The surface this nanobody covers is a patch of beta strands and adjoining loops on a bacterial MaoC-like domain-containing protein. Threonines, a histidine and a tryptophan sit on the strands, and glutamates dot both strands and loops. Every structure and binding effect described here is computed, and none is measured.

The target, possibly one domain of a larger protein: MSLIRFPIEGQHRYEGISDSRHPMALIPDHTIRVGEELPALTKSISQRQIDCYSGVRPRSIHTDPDWARKKGFRAPLAQGMMSTAYVSEMMVAFLGEGFVQGGRMAVKFVKPVFVGDTLTMHGVVRDKHPAQAGRTRVEVEFWCENQEGVKTMVGEASGLAAAAAV

The starting nanobody: QVQLQESGGGLVQPGGSLRLSCAASGRTSGIYRSSWFRQAPGKEREFVATALRQGGTTFYADSVQGRFTVSRDNAKNTVYLQMNSLKPEDTAVYYCAIRRRERAIDEYQYWGQGTQVTVSS

The predicted pose of the binder on its target:
């Protein structure tokens, strides 16, 4: 099984916040338990969200309903990167700054997501291991399911936590 | 292995109510998603409602929103579907389905045998 990897480290850096006096502190790693479930994130998928994500374009399976049906789809498809954005949202809620500055994600798109679907993102902590500079890398296994319980995207994500102080 | 047993189906007049139960037995630890589906004769199975273990989150198909309520009793390993304001188009076999936490690529659900709901005058 192949995973599509996204090097999101550094891309979550926000150049316009360089004058932030203090970046948010990393979550202490001892507050995170291997086997811990992340809070689930649920999204109802609408055409408006899809249109806003990429802008409306003719001859698009995402934003042109007549074209999507012409191509054999039952409804317009959400962009795959919308699902990765929702997983990123879940990871930011879980690790905060540790995902923004040091996040990584590898995904496999398994099934399409359509207008009208309800998508739920789930995650579980699989591992913690030392990283550079007194930090701990927290590894999360995630999956997205539609309302039918069908997995639409699966993968792994990780981010940073602060190594425990004595 | 998880076994699921639905109960509470029956014949009811339009506008009536029924409460379905789905009791889980066997390896019930790790259940994170409990759902109801239904299948009318000659139709494909359709989603009805889901209750997530975390956060008490529930969501519903549009056709039942506001009339049906899904809930869980974790101590009894049971999920319920309260069905109010029933209509003839709600007539179907209702199935309970659950997911236990497995590897992320596992797409199997555990299914019950179904319980018949008939709404007719």
């Amino acid at each position: 099984m192949s995973l599509i990897r996204f090097p999101i480290e550094g891309q979550h850096r926000y150049e316009g916040i360089s004058d932030s006096r203090h970046p948010m502190a990393l979550i202490p790693d001892h507050t995170i338990r291997v086997g811990e479930e992340l809070p689930a994130l649920t999204k109802s998928i609408s055409q408006r969200q899809i249109d806003c994500y990429s802008g409306v374009r003719p001859r698009s399976i995402h934003t042109d309903p007549d074209w999507a049906r012409k191509k054999g789809f039952r409804a317009p498809l959400a962009q795959g990167m919308m699902s990765t954005a929702y997983v990123s949202e879940m990871m930011v809620a879980f690790l905060g700054e540790g995902f923004v500055q040091g996040g990584r994600m590898a995904v496999k798109f398994v099934k399409p997501v359509f207008v009208g679907d309800t998508l739920t993102m789930h995650g579980v902590v699989r591992d913690k291991h030392p990283a550079q500079a007194g930090r701990t890398r927290v590894e999360v296994e995630f999956w997205c399911e539609n309302q039918e319980g069908v997995k639409t995207m699966v993968g792994e994500a990780s981010g940073l936590a602060a190594a425990a102080a004595v | 292995q998880v076994q699921l047993q639905e109960s509470g189906g029956g014949l009811v007049q339009p506008g009536g109510s029924l409460r379905l139960s789905c009791a889980a037995s066997g390896r019930t630890s790790g259940i994170y998603r409990s759902s109801w589906f239904r299948q009318a004769p000659g139709k494909e199975r359709e989603f009805v409602a889901t209750a997530l273990r975390q956060g008490g989150t529930t969501f519903y198909a549009d056709s039942v929103q506001g009339r049906f309520t899904v809930s869980r009793d974790n101590a009894k390993n049971t999920v319920y579907l309260q069905m109010n304001s029933l209509k003839p188009e709600d007539t179907a076999v209702y199935y309970c389905a659950i997911r236990r936490r497995e590897r992320a690529i596992d797409e199997y659900q555990y299914w019950g045998q179904g319980t018949q709901v008939t709404v007719s005058s």

Residues are numbered sequentially along each chain, without an antibody numbering scheme. Each step mutates the nanobody and is compared with the incumbent, the best design so far, which is initially the starting sequence.

Q: R33, in the nanobody's CDR1, forms a salt bridge with target E145 and hydrogen-bonds to the backbone of N146. F59, in CDR2, rests against target T42, T118 and Q147. Is predicted binding lower or higher after R33L+F59Y?

A: Lower, and the model cannot place the variant reliably. Leucine has neither arginine's charge nor its hydrogen-bond donors, while tyrosine adds a hydroxyl at a contact site. This step alone cannot say which matters.

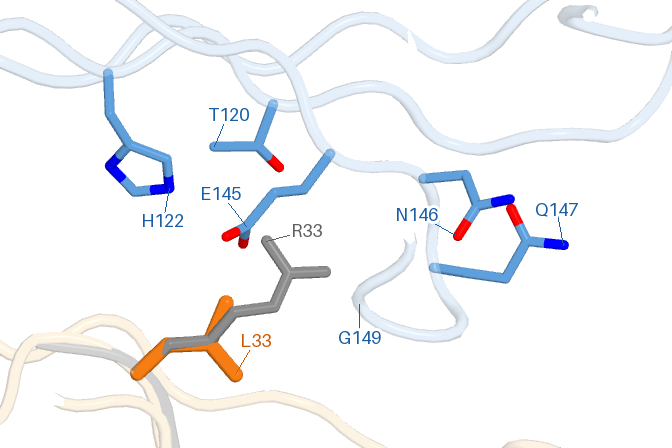
R33L superposed near target E145 and N146, with the old side chain gray, the new one orange and target residues blue. The close-ups each come from a single predicted structure, whose polar contacts are dashed; the text follows the consensus of the predictions, so the two can differ.

Q: Does F59Y alone, on the ring that meets target T42, T118 and Q147, compromise recognition in the model?

A: Yes, predicted recognition is compromised, and the docking becomes uncertain. The only addition is a hydroxyl, which may lack room or a hydrogen-bond partner here. The incumbent keeps its phenylalanine.

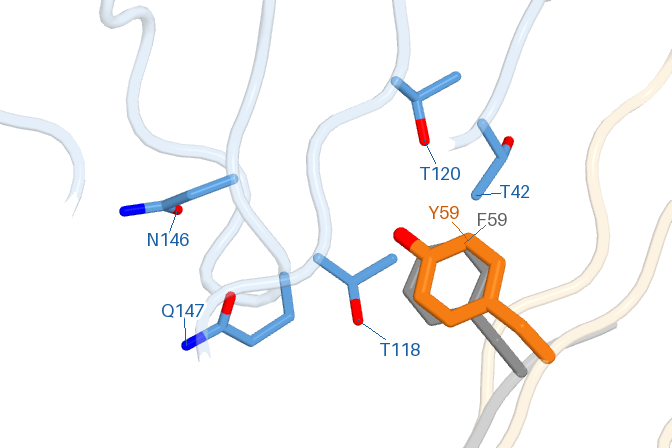
F59Y with target T42, T118 and Q147.

Q: In CDR3, R99 pairs with target E145, touches G149 and hydrogen-bonds to its backbone, and lies near the positively charged K151. D106 has no lasting contact. Is R99Q+D106T predicted to hold the target more firmly than the incumbent does?

A: No, less firmly, with no dependable binding geometry. Glutamine would ease any repulsion from K151 but gives up the salt bridge, plausibly a poor trade. D106T could also contribute.

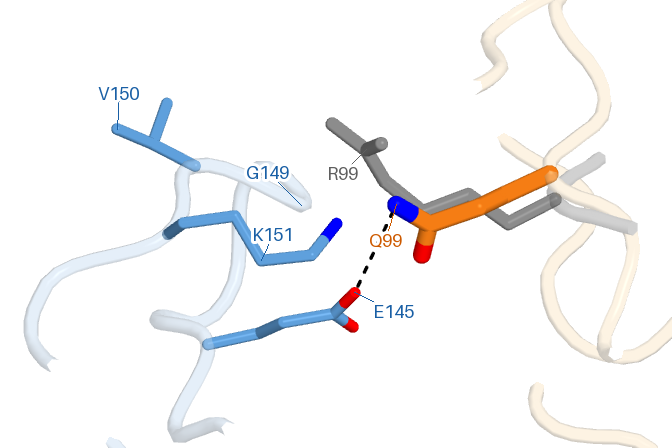
R99Q with target E145, G149 and K151.

Q: Y32, in CDR1, lies against target H122, W143 and E145 and hydrogen-bonds to the latter two. E102, in CDR3, makes no consistent contact. Should Y32W+E102P bind worse than the incumbent?

A: Yes, it is predicted to bind worse, and its placement is unresolved. Tryptophan is bulkier and lacks the hydroxyl, while proline restricts the CDR3 backbone. Either could disturb the fit.

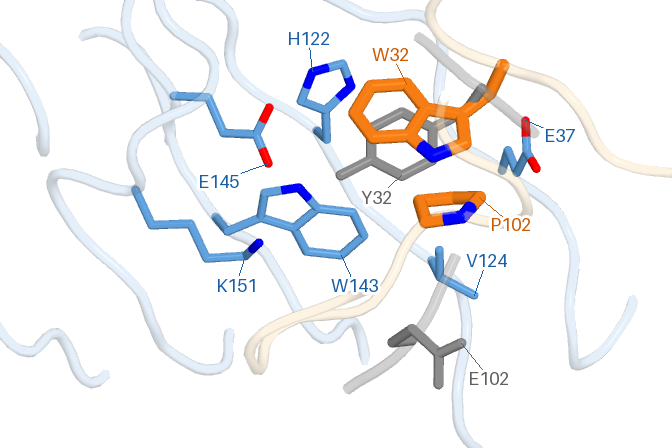
Y32W+E102P with target E37, H122, W143 and E145.

Q: L52, in CDR2, just brushes target A40, T42, T120 and H122. R101, in CDR3, sits near the like charge of target R126. Is the predicted effect of L52P+R101Y on affinity enhancing, neutral or detrimental?

A: Detrimental, and the modelled complex is unreliable. Any relief from removing a charge near R126 is not enough. Proline may distort CDR2, or the arginine may be more useful than it looks.

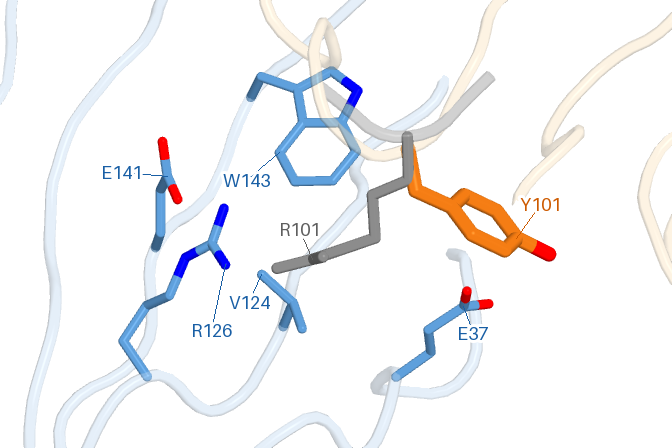
R101Y superposed near target E37, V124, R126 and W143.

Q: T57, in CDR2, grazes target T42, while R99 engages target E145 and G149. How would you characterise the predicted outcome of T57S+R99V?

A: Impaired binding, without a well-defined complex. Valine is short and nonpolar, so it cannot reproduce the salt bridge. That echoes the glutamine result, although both R99 replacements come with a second mutation.

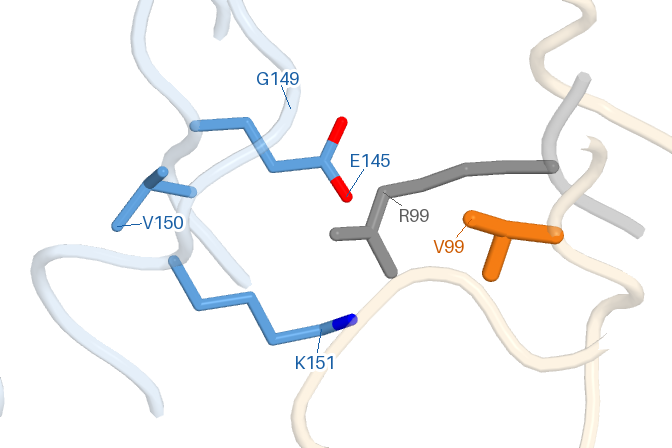
R99V with target E145, G149 and K151.

Q: Y32K puts a lysine in place of the ring that contacts target H122, W143 and E145. Is predicted binding lower or higher?

A: Lower, and the model finds no convincing arrangement. A positive charge near E145 might seem attractive, but a flexible lysine probably cannot replace tyrosine's flat surface and well-placed hydroxyl. This single mutation shows that position 32 matters in its own right.

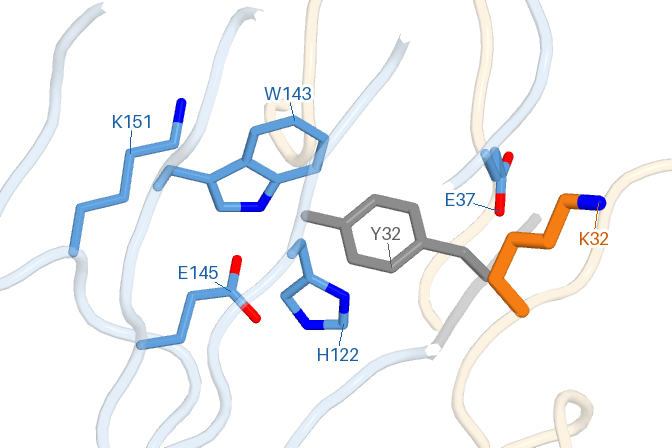
Y32K with target H122, W143 and E145.

Q: Y32P+T57A changes that same tyrosine and the threonine that lightly meets target T42. Does it compromise modelled recognition?

A: Yes, recognition is compromised in the prediction, and the nanobody's position is uncertain. Proline removes the aromatic ring and hydroxyl and may bend CDR1. That is a likely explanation, though T57A is not separated from it.

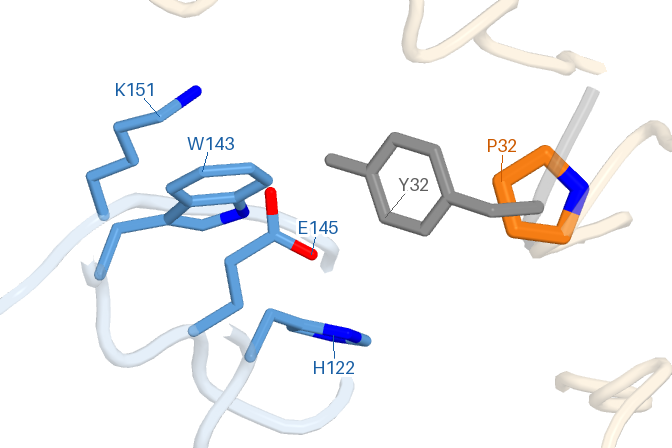
Y32P with target H122, W143 and E145.

Q: Y32F retains the ring that meets target H122, W143 and E145, and A104I enlarges a CDR3 residue with no stable contact. Is Y32F+A104I expected to leave the target more firmly bound?

A: No, less firmly, and no trustworthy model of the complex emerges. Phenylalanine cannot make tyrosine's side-chain hydrogen bonds, but isoleucine might also crowd CDR3. We cannot pin the result on the missing hydroxyl.

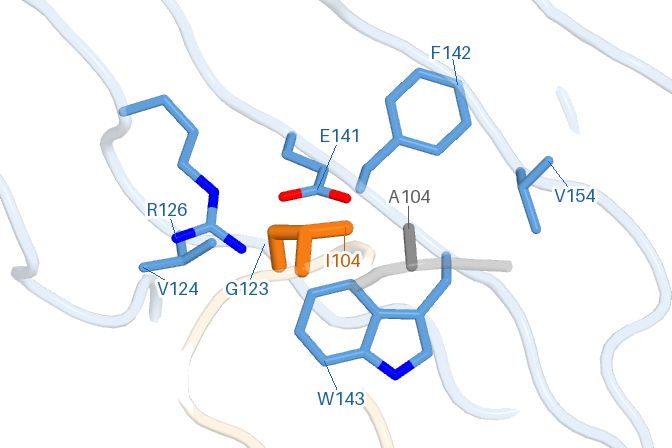
A104I superposed near target V124, E141, W143 and V154.

Q: R33L now comes alone, replacing the arginine that engages target E145 and the N146 backbone. Should it bind worse than the incumbent?

A: Yes, predicted binding is worse, with the docking in doubt. Each half of R33L+F59Y is therefore unfavorable by itself. Leucine presumably leaves the acidic side chain and the backbone without their polar partner.

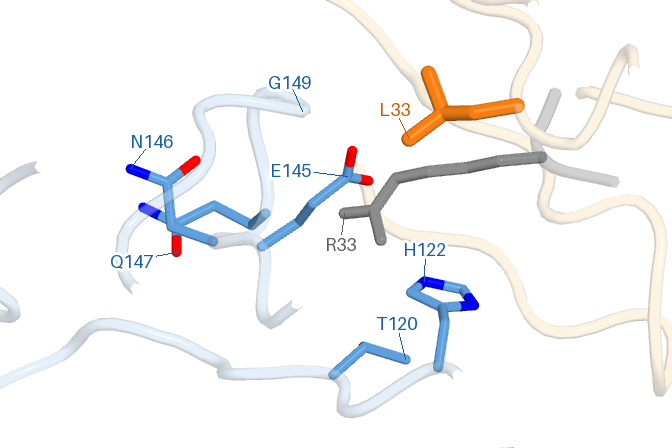
R33L with target T120, H122, E145 and N146.

Q: L52R introduces a long, charged side chain where leucine skims target A40, T42, T120 and H122. Is the computed effect enhancing, neutral or detrimental?

A: Detrimental, and the variant has no clear placement. None of those neighbors is acidic, so arginine may be hard to accommodate. With the proline variant, this suggests that leucine's size and shape suit the site despite its light contacts.

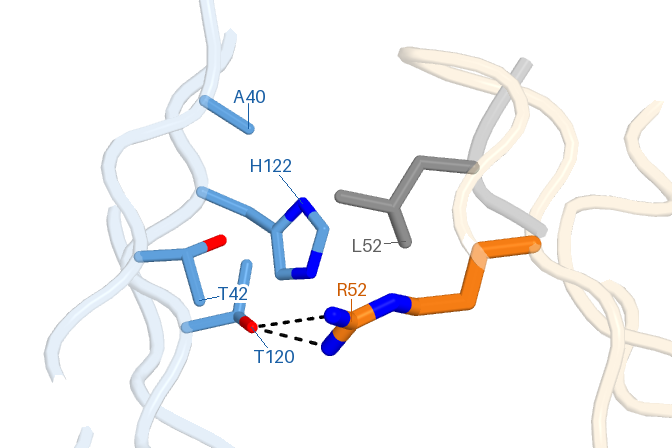
L52R with target A40, T42, T120 and H122.

Q: R53, in CDR2, forms a salt bridge with target E37, while A104 has no persistent partner. What is the predicted outcome of R53K+A104I?

A: Impaired binding, with no reliable geometry to inspect. Lysine keeps the charge but changes the reach and hydrogen bonding. A104I has now appeared in two unfavorable pairs, so it is also a suspect.

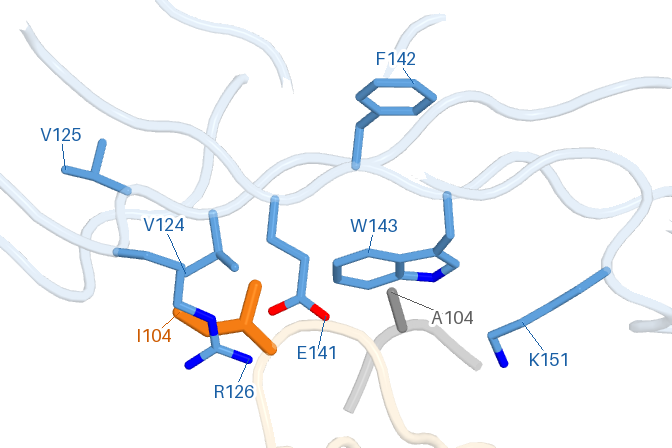
A104I superposed near target V124, R126, E141 and W143.

Q: R33K keeps a positive charge at the position that binds target E145 and the N146 backbone. Is predicted binding lower or higher?

A: Lower, and the model again cannot settle on a complex. Charge alone seems insufficient. Arginine's broad guanidinium group can serve a carboxylate and a backbone oxygen together, which may explain why neither lysine nor leucine substitutes for it.

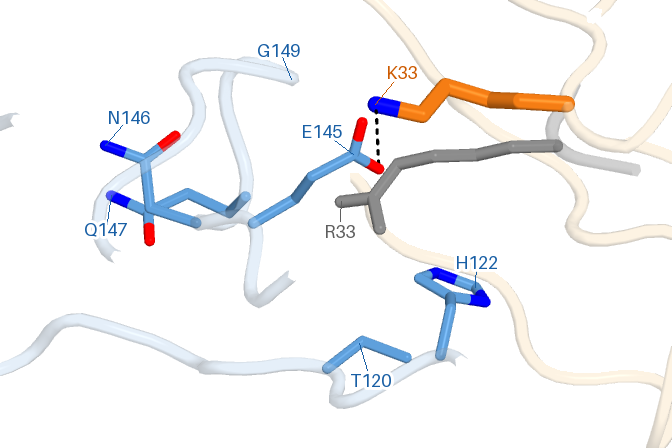
R33K with target E145, N146 and Q147.

Q: R33L+R99S replaces both arginines that pair with target E145 and reach the backbone at N146 and G149. Is recognition predicted to be compromised?

A: Yes, it is compromised, and the binding arrangement is ill defined. Neither salt bridge can form. Since R33L is already unfavorable alone, this says little about serine at 99. The starting design is still the incumbent.

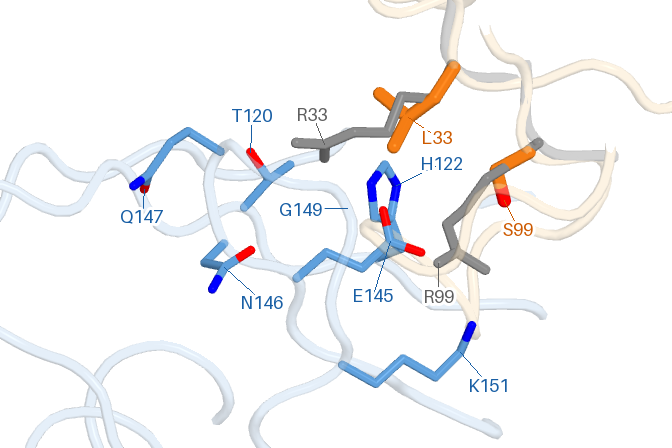
R33L+R99S superposed near target E145, N146, G149 and K151.

Q: In CDR3, I105 has no regular contact with the target, and E107 leans against target K151. Is I105T+E107T predicted to hold the target more firmly than the incumbent does?

A: Yes, far more firmly, and it becomes the incumbent. T105 lightly touches target K151 and V154, while T107 has no steady partner. Elsewhere, R33 gains a hydrogen bond to target T120, L52 meets H122 and F59 meets T120.

The threonines' own contacts hardly explain so large a gain. Small polar side chains may let CDR3 settle differently, and removing a negative charge may suit this glutamate-rich surface. Neither mutation can take the credit alone.

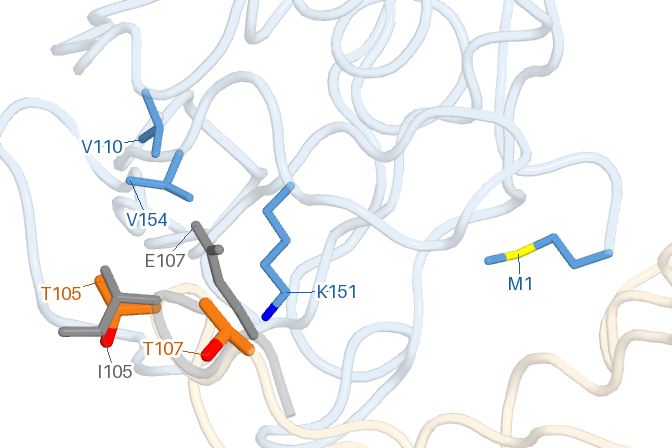
I105T+E107T with target K151 and V154.

Q: In this incumbent, A104 nestles against target E141, W143 and V154, and its backbone hydrogen-bonds to E141 and K151. Should A104G bind worse?

A: No, it is predicted to bind better, and it is carried forward with both threonines. G104 only grazes target V124, E141 and W143, but T105 now rests on E141 and W143, and R99 gains close contact with G149. The extra contacts that R33, L52 and F59 acquired in the previous step disappear.

Glycine's small size and flexibility may let the loop shift, bringing T105 onto the surface alanine occupied. A preference for little bulk would also fit both A104I variants, although those had other mutations and the original loop.

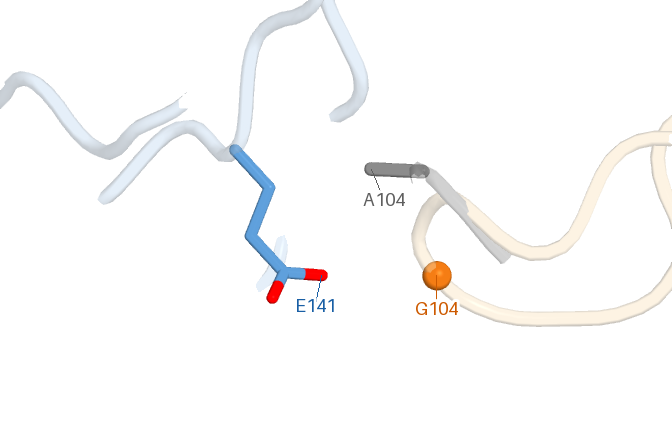
A104G beside target E141, with the two designs superposed.

Q: G55, in CDR2, makes no sustained contact with the target. Is the predicted effect of G55N enhancing, neutral or detrimental?

A: Strongly detrimental, so the incumbent stays. N55 has no lasting contact either. Nearby, Q54 gains a hydrogen bond to the backbone of target L38 and touches P39, while L52 meets H122. These added contacts do not explain the loss. Perhaps the turn depends on glycine's backbone freedom.

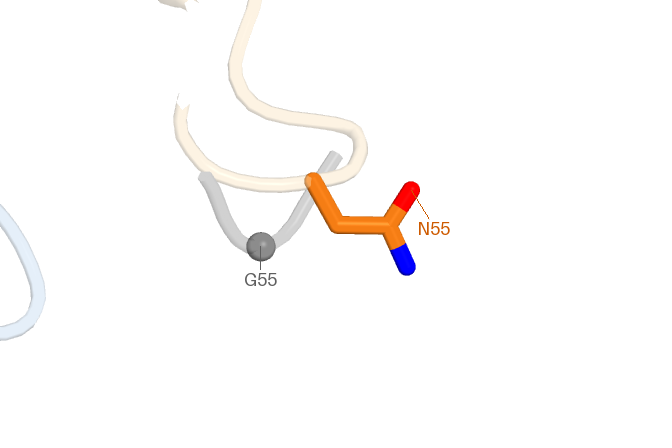
G55N, with no target residue close enough to be drawn.

The best design overall carries A104G+I105T+E107T. It is predicted to bind far better than the start, and its interface is modelled with confidence.

Its sequence: QVQLQESGGGLVQPGGSLRLSCAASGRTSGIYRSSWFRQAPGKEREFVATALRQGGTTFYADSVQGRFTVSRDNAKNTVYLQMNSLKPEDTAVYYCAIRRRERGTDTYQYWGQGTQVTVSS

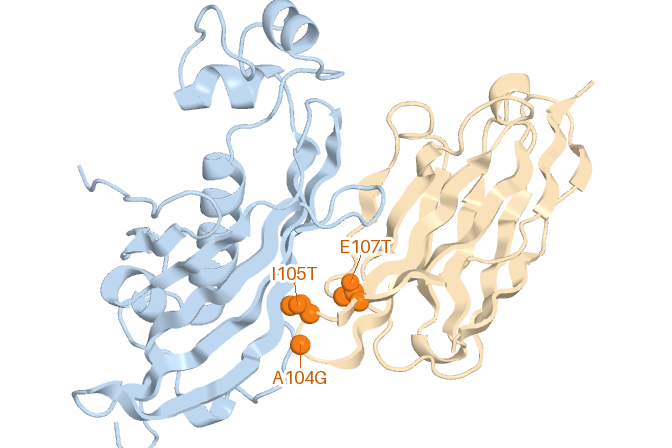
The final complex, with the target pale blue, the nanobody pale orange and side chains that differ from the start as orange spheres.

So what does this target want? The predictions favor a tyrosine and two arginines converging on target E145. Nanobody Y32 also covers H122 and W143, while R33 and R99 reach the target backbone at N146 and G149. Single mutations support keeping Y32 and R33; the evidence for R99 comes only from pairs.

Around that center, the favored design offers arginines at 53 and 101 to target E37, with Q54 bonding to its backbone and R101 also lying across V124 and W143. Nonpolar side chains cover the rest: L52 on target T120, F59 on T42, T118 and Q147, and framework F47 and F37 on Q147 and E148, respectively.

In CDR3, the predictions favor small residues: glycine at 104 and threonines at 105 and 107. In the final model both threonines lie against target W143, and T105 also contacts E141 and hydrogen-bonds through its backbone to K151.

They disfavor lysine at 32, lysine or leucine at 33, arginine at 52, asparagine at 55 and tyrosine at 59. Even a conservative swap, or a mutation that makes no steady contact with the target, can cost predicted binding here.